The target is cytochrome c maturation protein CcmE from the FCB group, possibly a single domain of it: MSSNKKVQVKGEWIKEKESTFDVSKSQFTFYMKDDNDQEVKVVYDGAKPNNFEIADAIVIKGRYQDGYFHANEILTKCPSKYEGTSETVKKTL

The starting binder is a nanobody, numbered sequentially along its chain, as is the target: EVQLVESGGGLVQAGESLRLSCAASGSISRYEVVGWYRQPPGKQREGVAAILNDGTPNYAESVKGRFAISKANAKNTVYLQMNSLRPEDTAVYYCKVSRGFEKYWGQGTQVTVSS

Structure prediction before any mutation:
Amino acid sequence: MSSNKKVQVKGEWIKEKESTFDVSKSQFTFYMKDDNDQEVKVVYDGAKPNNFEIADAIVIKGRYQDGYFHANEILTKCPSKYEGTSETVKKTL
Amino acid sequence: EVQLVESGGGLVQAGESLRLSCAASGSISRYEVVGWYRQPPGKQREGVAAILNDGTPNYAESVKGRFAISKANAKNTVYLQMNSLRPEDTAVYYCKVSRGFEKYWGQGTQVTVSS
């Protein structure tokens, strides 16, 4: 029997804090504020999502590590016009 | 699923140039990170250069100004122009594309720079 210890964290991107892509590790680092107003440093195995700037909220999936959250998935919640459809994103690409 | 094949490696003298190519079996335009990694002898694999989903090239500090990454989406090919090569650039060079959980690697091409 396997156990899944992945955790989801919902919140908002903190735009005023630095966000960077580390080419050496292929990781995107940013800060978010969770639903309890706690700052979370996030290290994501990928690049900044295209719709990151317009999202109302983000959900990250991964695990807490020593001093940061290691995410392998970012989901963005956009204004209702964009919510629930990747078709809008495809059209802009 | 995409397959990646690198070419263009070899043995060169310090100061010379090489151009690596990575041919993909399918579209590379959908990936968030398209780039090159290298594994020097006895060291961990490290990122060298990447083109992100916004088209921005990113370079490791050790190669900035000497290496240039580019891609040709119509040819499903990514390139690494390596100029002013140094012995410390000796490594197996790997092409990689990734989007979240999706990660695909090439088999690698050897680059050896002698002084």

None of these binders has been made or assayed, so all structures and binding effects are computed predictions.

Problem: What does p.Asn53Lys, in the binder's CDR2, do in round 1?

Solution: It is predicted to impair binding. A neutral amide becomes a longer, positive side chain, but neither version can be placed reliably on the target, so contacts cannot explain the loss. The starting design remains the incumbent, the best so far.

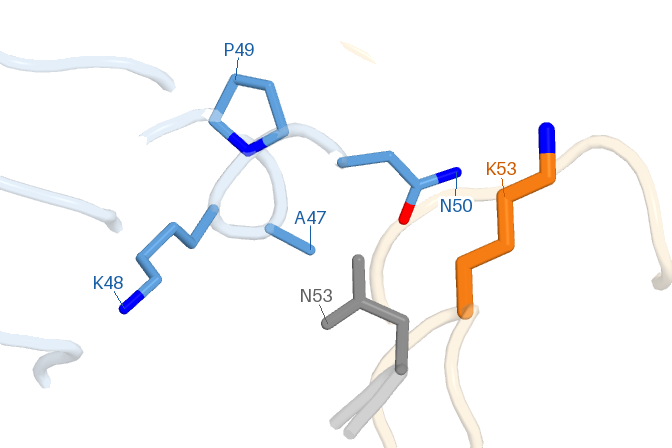
The p.Asn53Lys site near target Lys48 and Asn50, with the old side chain gray, the new one orange and target residues blue. These views use one predicted model apiece and draw its polar contacts as dashes; the discussion ignores those that don't recur across predictions.

Problem: Round 2 brings p.Phe101Leu to CDR3. How does it fare?

Solution: Computed binding stays about level, and the mutation is dropped. Trading an aromatic ring for a smaller hydrophobic group leaves the binder's placement just as uncertain.

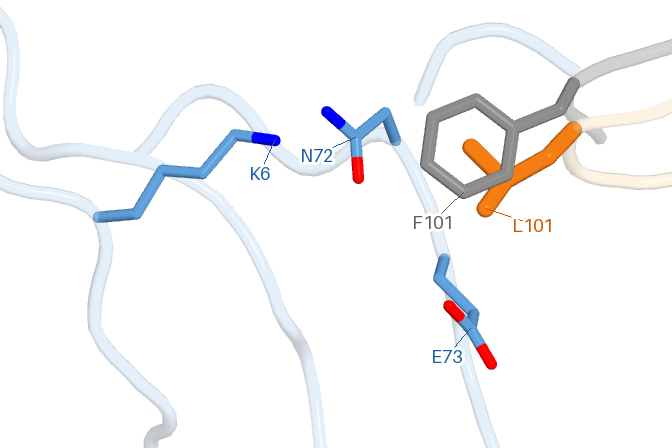
The p.Phe101Leu site with target Lys6, Asn72 and Glu73.

Problem: What follows from p.Ala50Val, in CDR2, in round 3?

Solution: Little change in affinity is expected. Valine adds branched hydrophobic bulk, but there is still no dependable arrangement of the two proteins to interpret. Alanine stays.

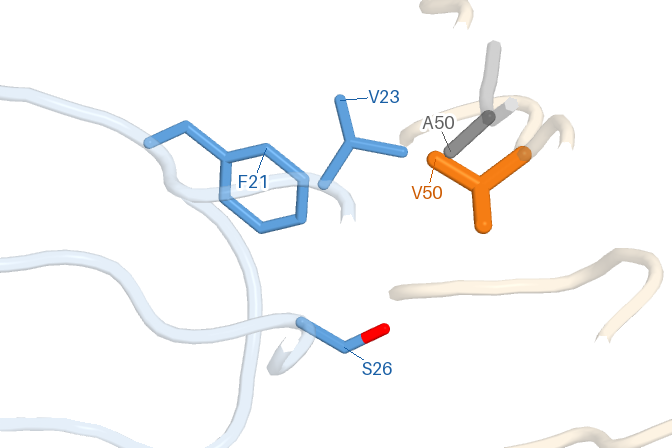
The p.Ala50Val site with target Phe21, Val23 and Ser26.

Problem: In round 4, how does CDR3 respond to p.Ser98Asn?

Solution: Computed binding goes up, and this becomes the incumbent. The binder now has a credible position, with Asn98 grazing target Gly46. An amide reaches farther than serine's hydroxyl and may suit the exposed backbone there, though so light a contact hardly explains the gain.

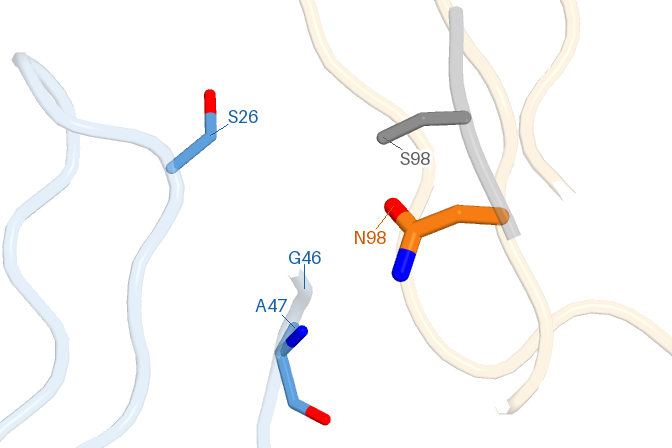
The p.Ser98Asn site with target Ser26, Gly46 and Ala47.

Problem: Round 5 tries p.Asn58His in CDR2. What happens?

Solution: The variant is predicted to bind about as well as the incumbent. Asparagine rests against target Val23, while histidine's ring also reaches target Phe21. The extra contact brings no evident benefit, and Asn58 is retained.

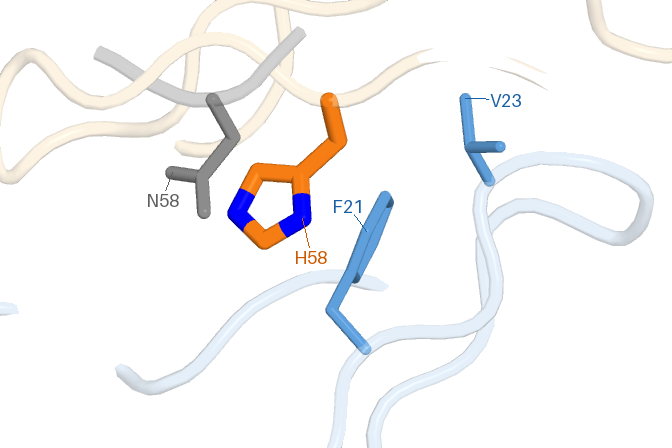
The p.Asn58His site with target Phe21 and Val23.

Problem: What comes of p.Tyr59Phe + p.Arg99Lys, in CDR2 and CDR3 respectively, in round 6?

Solution: The pair is expected to enhance affinity, and both mutations are carried forward. Tyr59 has no stable contact, whereas phenylalanine, lacking the hydroxyl, brushes target Val23. Arg99 skims target Tyr44; lysine keeps the positive charge and also skims the acidic target Asp45. These contacts are faint, and neither mutation can be credited alone.

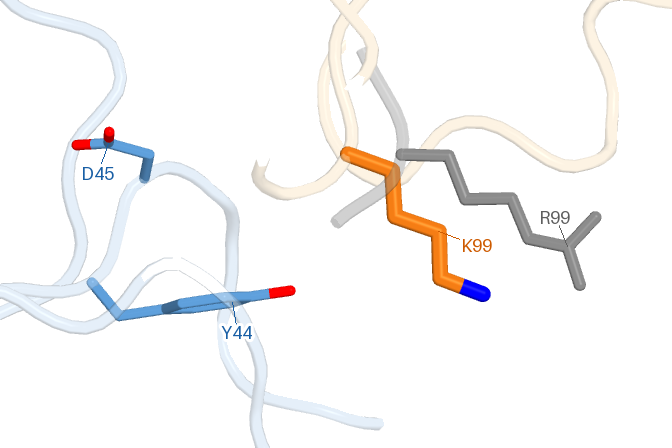
The p.Arg99Lys site with target Tyr44 and Asp45, the old binder superimposed on the new pose.

Problem: Round 7 introduces p.Phe101Arg in CDR3. What is its effect?

Solution: Computed binding goes up sharply, giving a new incumbent. Phenylalanine simply lies against target Asn72. Arg101 forms a backbone-to-backbone hydrogen bond with that residue and a salt bridge with target Glu73, despite the like charges of target Lys6 and Lys61 nearby.

Elsewhere, binder Val33 gains contact with target Ala47, binder Tyr37 hydrogen-bonds to the backbone of target Lys25, and binder Asn53 hydrogen-bonds to target Asn50. The charge pair, which neither phenylalanine nor leucine can offer, plausibly helps seat the whole binder.

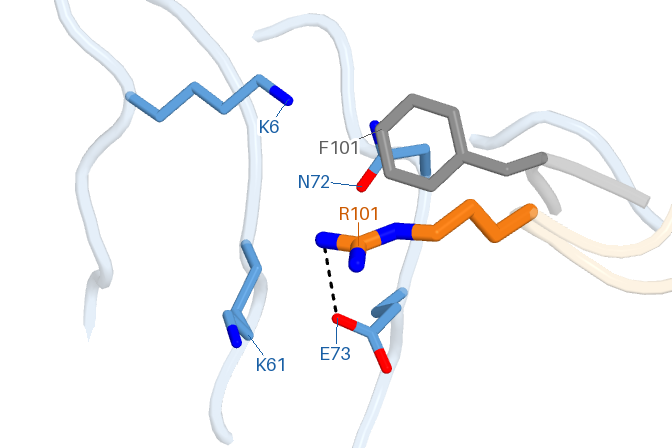
The p.Phe101Arg site with target Lys6, Lys61, Asn72 and Glu73.

Problem: What does an arginine in CDR2, p.Asn53Arg, do in round 8?

Solution: The variant is predicted to bind much worse and is discarded. Asn53 hydrogen-bonds to target Asn50 and the backbone of target Lys48; arginine loses both bonds and only grazes Asn50. Taken with the lysine of round 1, this suggests that a long, positive side chain fits this loop less well than a short amide.

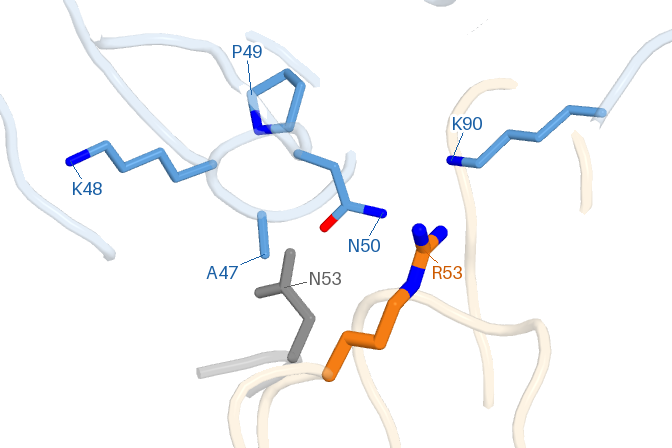
The p.Asn53Arg site with target Lys48, Asn50 and Lys90.

Problem: Round 9 moves to CDR1 with p.Glu32His. How does it compare?

Solution: A large drop in affinity is expected, so glutamate stays. Glu32 nestles against target Tyr44 and Ala47, hydrogen-bonding to the tyrosine and to the alanine's backbone. With histidine, the binder has no reliable placement. A ring probably cannot reproduce the reach and acceptor geometry of the carboxylate.

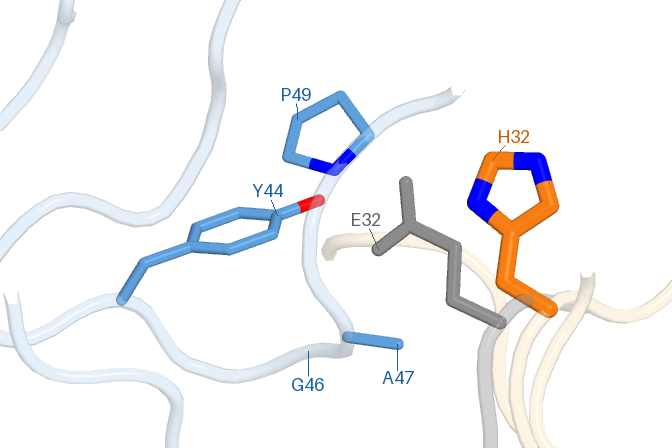
The p.Glu32His site with target Tyr44, Gly46 and Ala47.

Problem: In round 10, what results from p.Val33Thr + p.Ala50Tyr, spanning CDR1 and CDR2?

Solution: Together they are predicted to impair binding severely, and neither is kept. In the incumbent, Val33 sits against target Phe21, Gly46 and Ala47, while Ala50 lightly meets target Val23. The variant's docking becomes uncertain. Threonine may be too polar for that patch, or tyrosine too large for its space; the pair cannot tell us which.

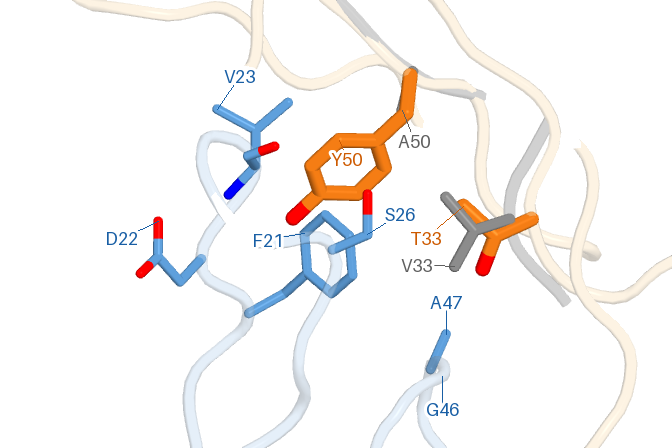
The p.Val33Thr + p.Ala50Tyr variant overlaid on the earlier design's pose, with target Phe21, Val23, Gly46 and Ala47.

Problem: Round 11 combines p.Phe59Ile + p.Lys96Arg, in CDR2 and CDR3. What changes?

Solution: Computed binding scarcely moves, and the incumbent stands. Isoleucine brushes target Val23 just as phenylalanine does. Lys96 skims target Ser26, and arginine extends that light touch to target Lys25. Both positions seem peripheral, with each swap preserving hydrophobicity or charge.

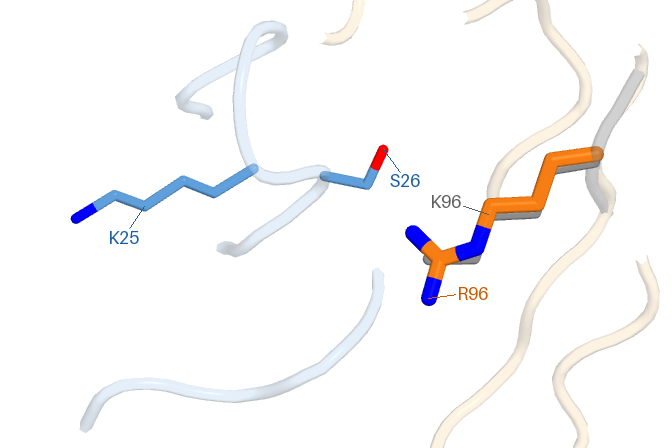
The p.Lys96Arg site with target Lys25 and Ser26.

Problem: What does p.Asn98Asp, in CDR3, do in round 12?

Solution: It is expected to reduce affinity greatly and is set aside. In the incumbent, Asn98 hydrogen-bonds to the backbone of target Asp45; with aspartate, no trustworthy complex emerges. The two side chains are nearly the same shape, but aspartate lacks the amide's hydrogen-bond donor and brings negative charge toward an acidic residue. Either could account for the loss.

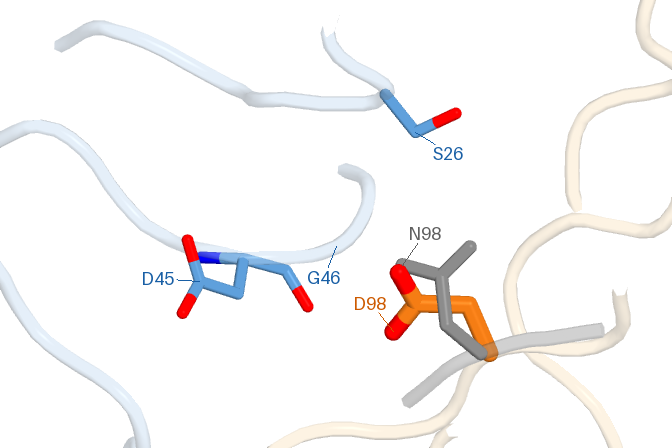
The p.Asn98Asp variant overlaid on the earlier design's pose, with target Ser26, Asp45 and Gly46.

Problem: How does p.Val33Met, in CDR1, fare in round 13?

Solution: Computed binding goes down steeply, so valine is retained. Methionine keeps contact with target Phe21 but loses Gly46 and Ala47, and the binder shifts. Binder Glu32 gives up its hydrogen bonds to target Tyr44 and Ala47, instead meeting target Pro49 and bonding to the backbone of target Asn50. The backbone of binder Arg30 also bonds to Asn50, but these additions evidently do not compensate. The longer side chain seems to push CDR1 out of place.

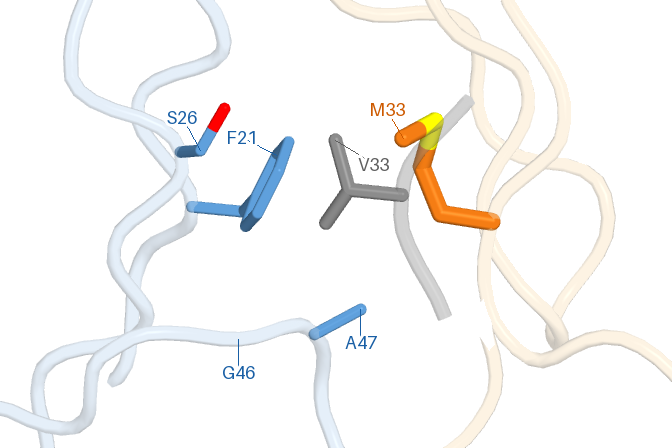
The p.Val33Met site with target Phe21, Gly46 and Ala47.

Problem: Round 14 puts p.Gly100Leu into CDR3. What is the result?

Solution: The variant is predicted to bind far worse, and glycine stays. The backbone of Gly100 hydrogen-bonds to target Tyr44 and to the backbone of target Asp45. With leucine, the binder no longer docks convincingly. Such a close approach probably depends on glycine's small size or its backbone freedom.

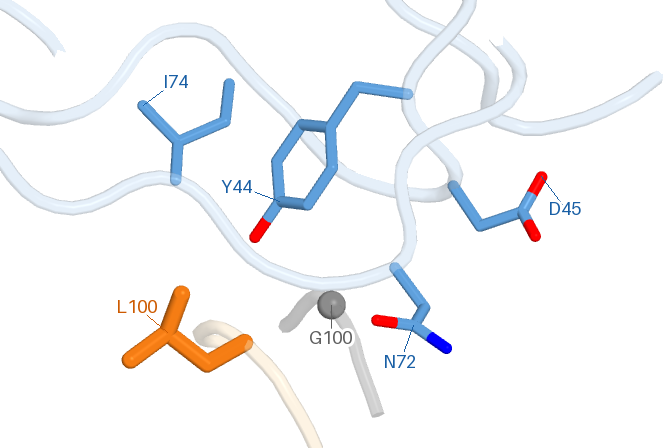
The p.Gly100Leu site with target Tyr44, Asp45, Asn72 and Ile74.

Problem: What about p.Asn98Glu, also in CDR3, in round 15?

Solution: This is predicted to impair binding heavily, leaving the incumbent in place. The variant has no dependable position, and so no counterpart to the bond between Asn98 and the backbone of target Asp45. Extra length does not rescue an acid here. Across serine, aspartate and glutamate, the comparisons suggest that a neutral donor with asparagine's reach suits the site.

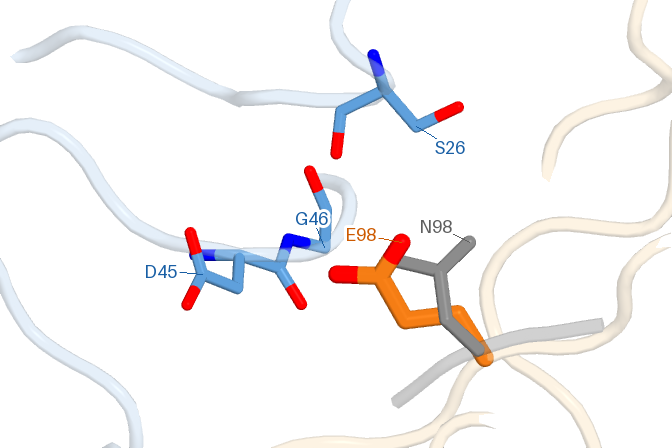
The p.Asn98Glu variant overlaid on the earlier design's pose, with target Ser26, Asp45 and Gly46.

Problem: In round 16, what follows from p.Glu32Tyr + p.Asn58Val, in CDR1 and CDR2?

Solution: Computed binding goes down by a wide margin, and both mutations are dropped. The incumbent's Glu32 bonds to target Tyr44 and Ala47, and its Asn58 now lies against target Phe21 and Val23; the variant cannot be reliably positioned. Losing glutamate is a plausible cause, given round 9, but valine's share is unknown.

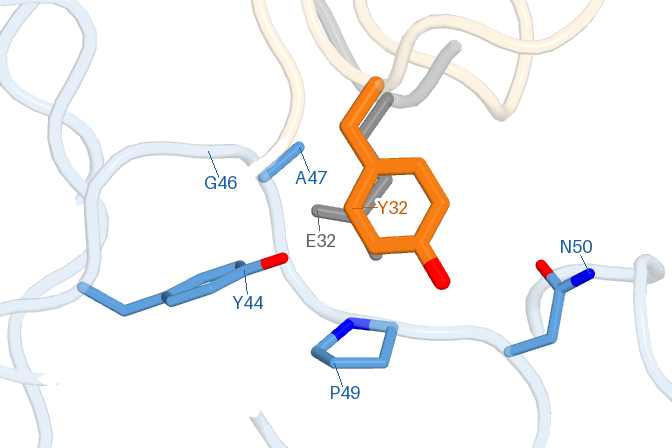
The p.Glu32Tyr site with target Tyr44, Gly46, Ala47 and Pro49.

The best design overall is the incumbent from round 7, carrying p.Tyr59Phe + p.Ser98Asn + p.Arg99Lys + p.Phe101Arg. It has a confidently modelled interface and is predicted to bind far better than the start.

Its sequence is: EVQLVESGGGLVQAGESLRLSCAASGSISRYEVVGWYRQPPGKQREGVAAILNDGTPNFAESVKGRFAISKANAKNTVYLQMNSLRPEDTAVYYCKVNKGREKYWGQGTQVTVSS

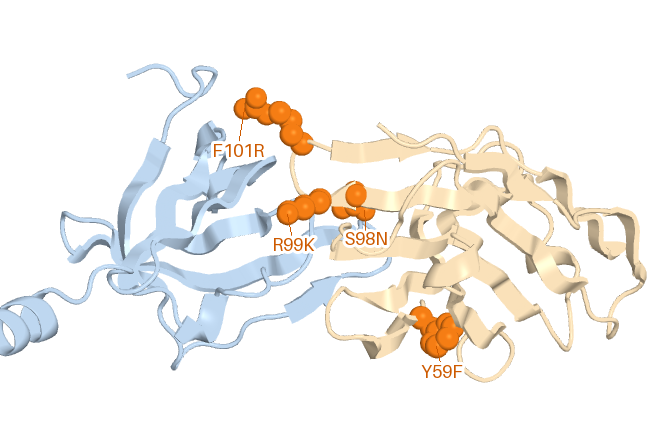
The whole final complex, with the target pale blue, the binder pale orange and side chains that differ from the start as orange spheres.

What, then, does this target want? Along its stretch from Tyr44 to Asn50, the predictions favor precise hydrogen bonding, much of it to backbone. The binder supplies a carboxylate at Glu32, neutral amides at Asn53 and Asn98, and a close backbone approach at Gly100. Positive side chains are favored where they have acidic partners: binder Arg101 with target Glu73, and binder Lys103 with target Asp45.

Against target Phe21 and Ala47, the predictions favor a compact hydrophobic side chain at binder Val33, supported by binder Leu52, while binder Asn58 covers target Phe21 and Val23. The framework contributes too, although no round varies these residues: binder Tyr37 hydrogen-bonds to target Lys25 and Ser26, and binder Gly47 pairs its backbone with that of target Ser24.

On the binder, the predictions argue against rings at position 32, a longer side chain at 33, long positive residues at 53, acids at 98 and bulk at 100.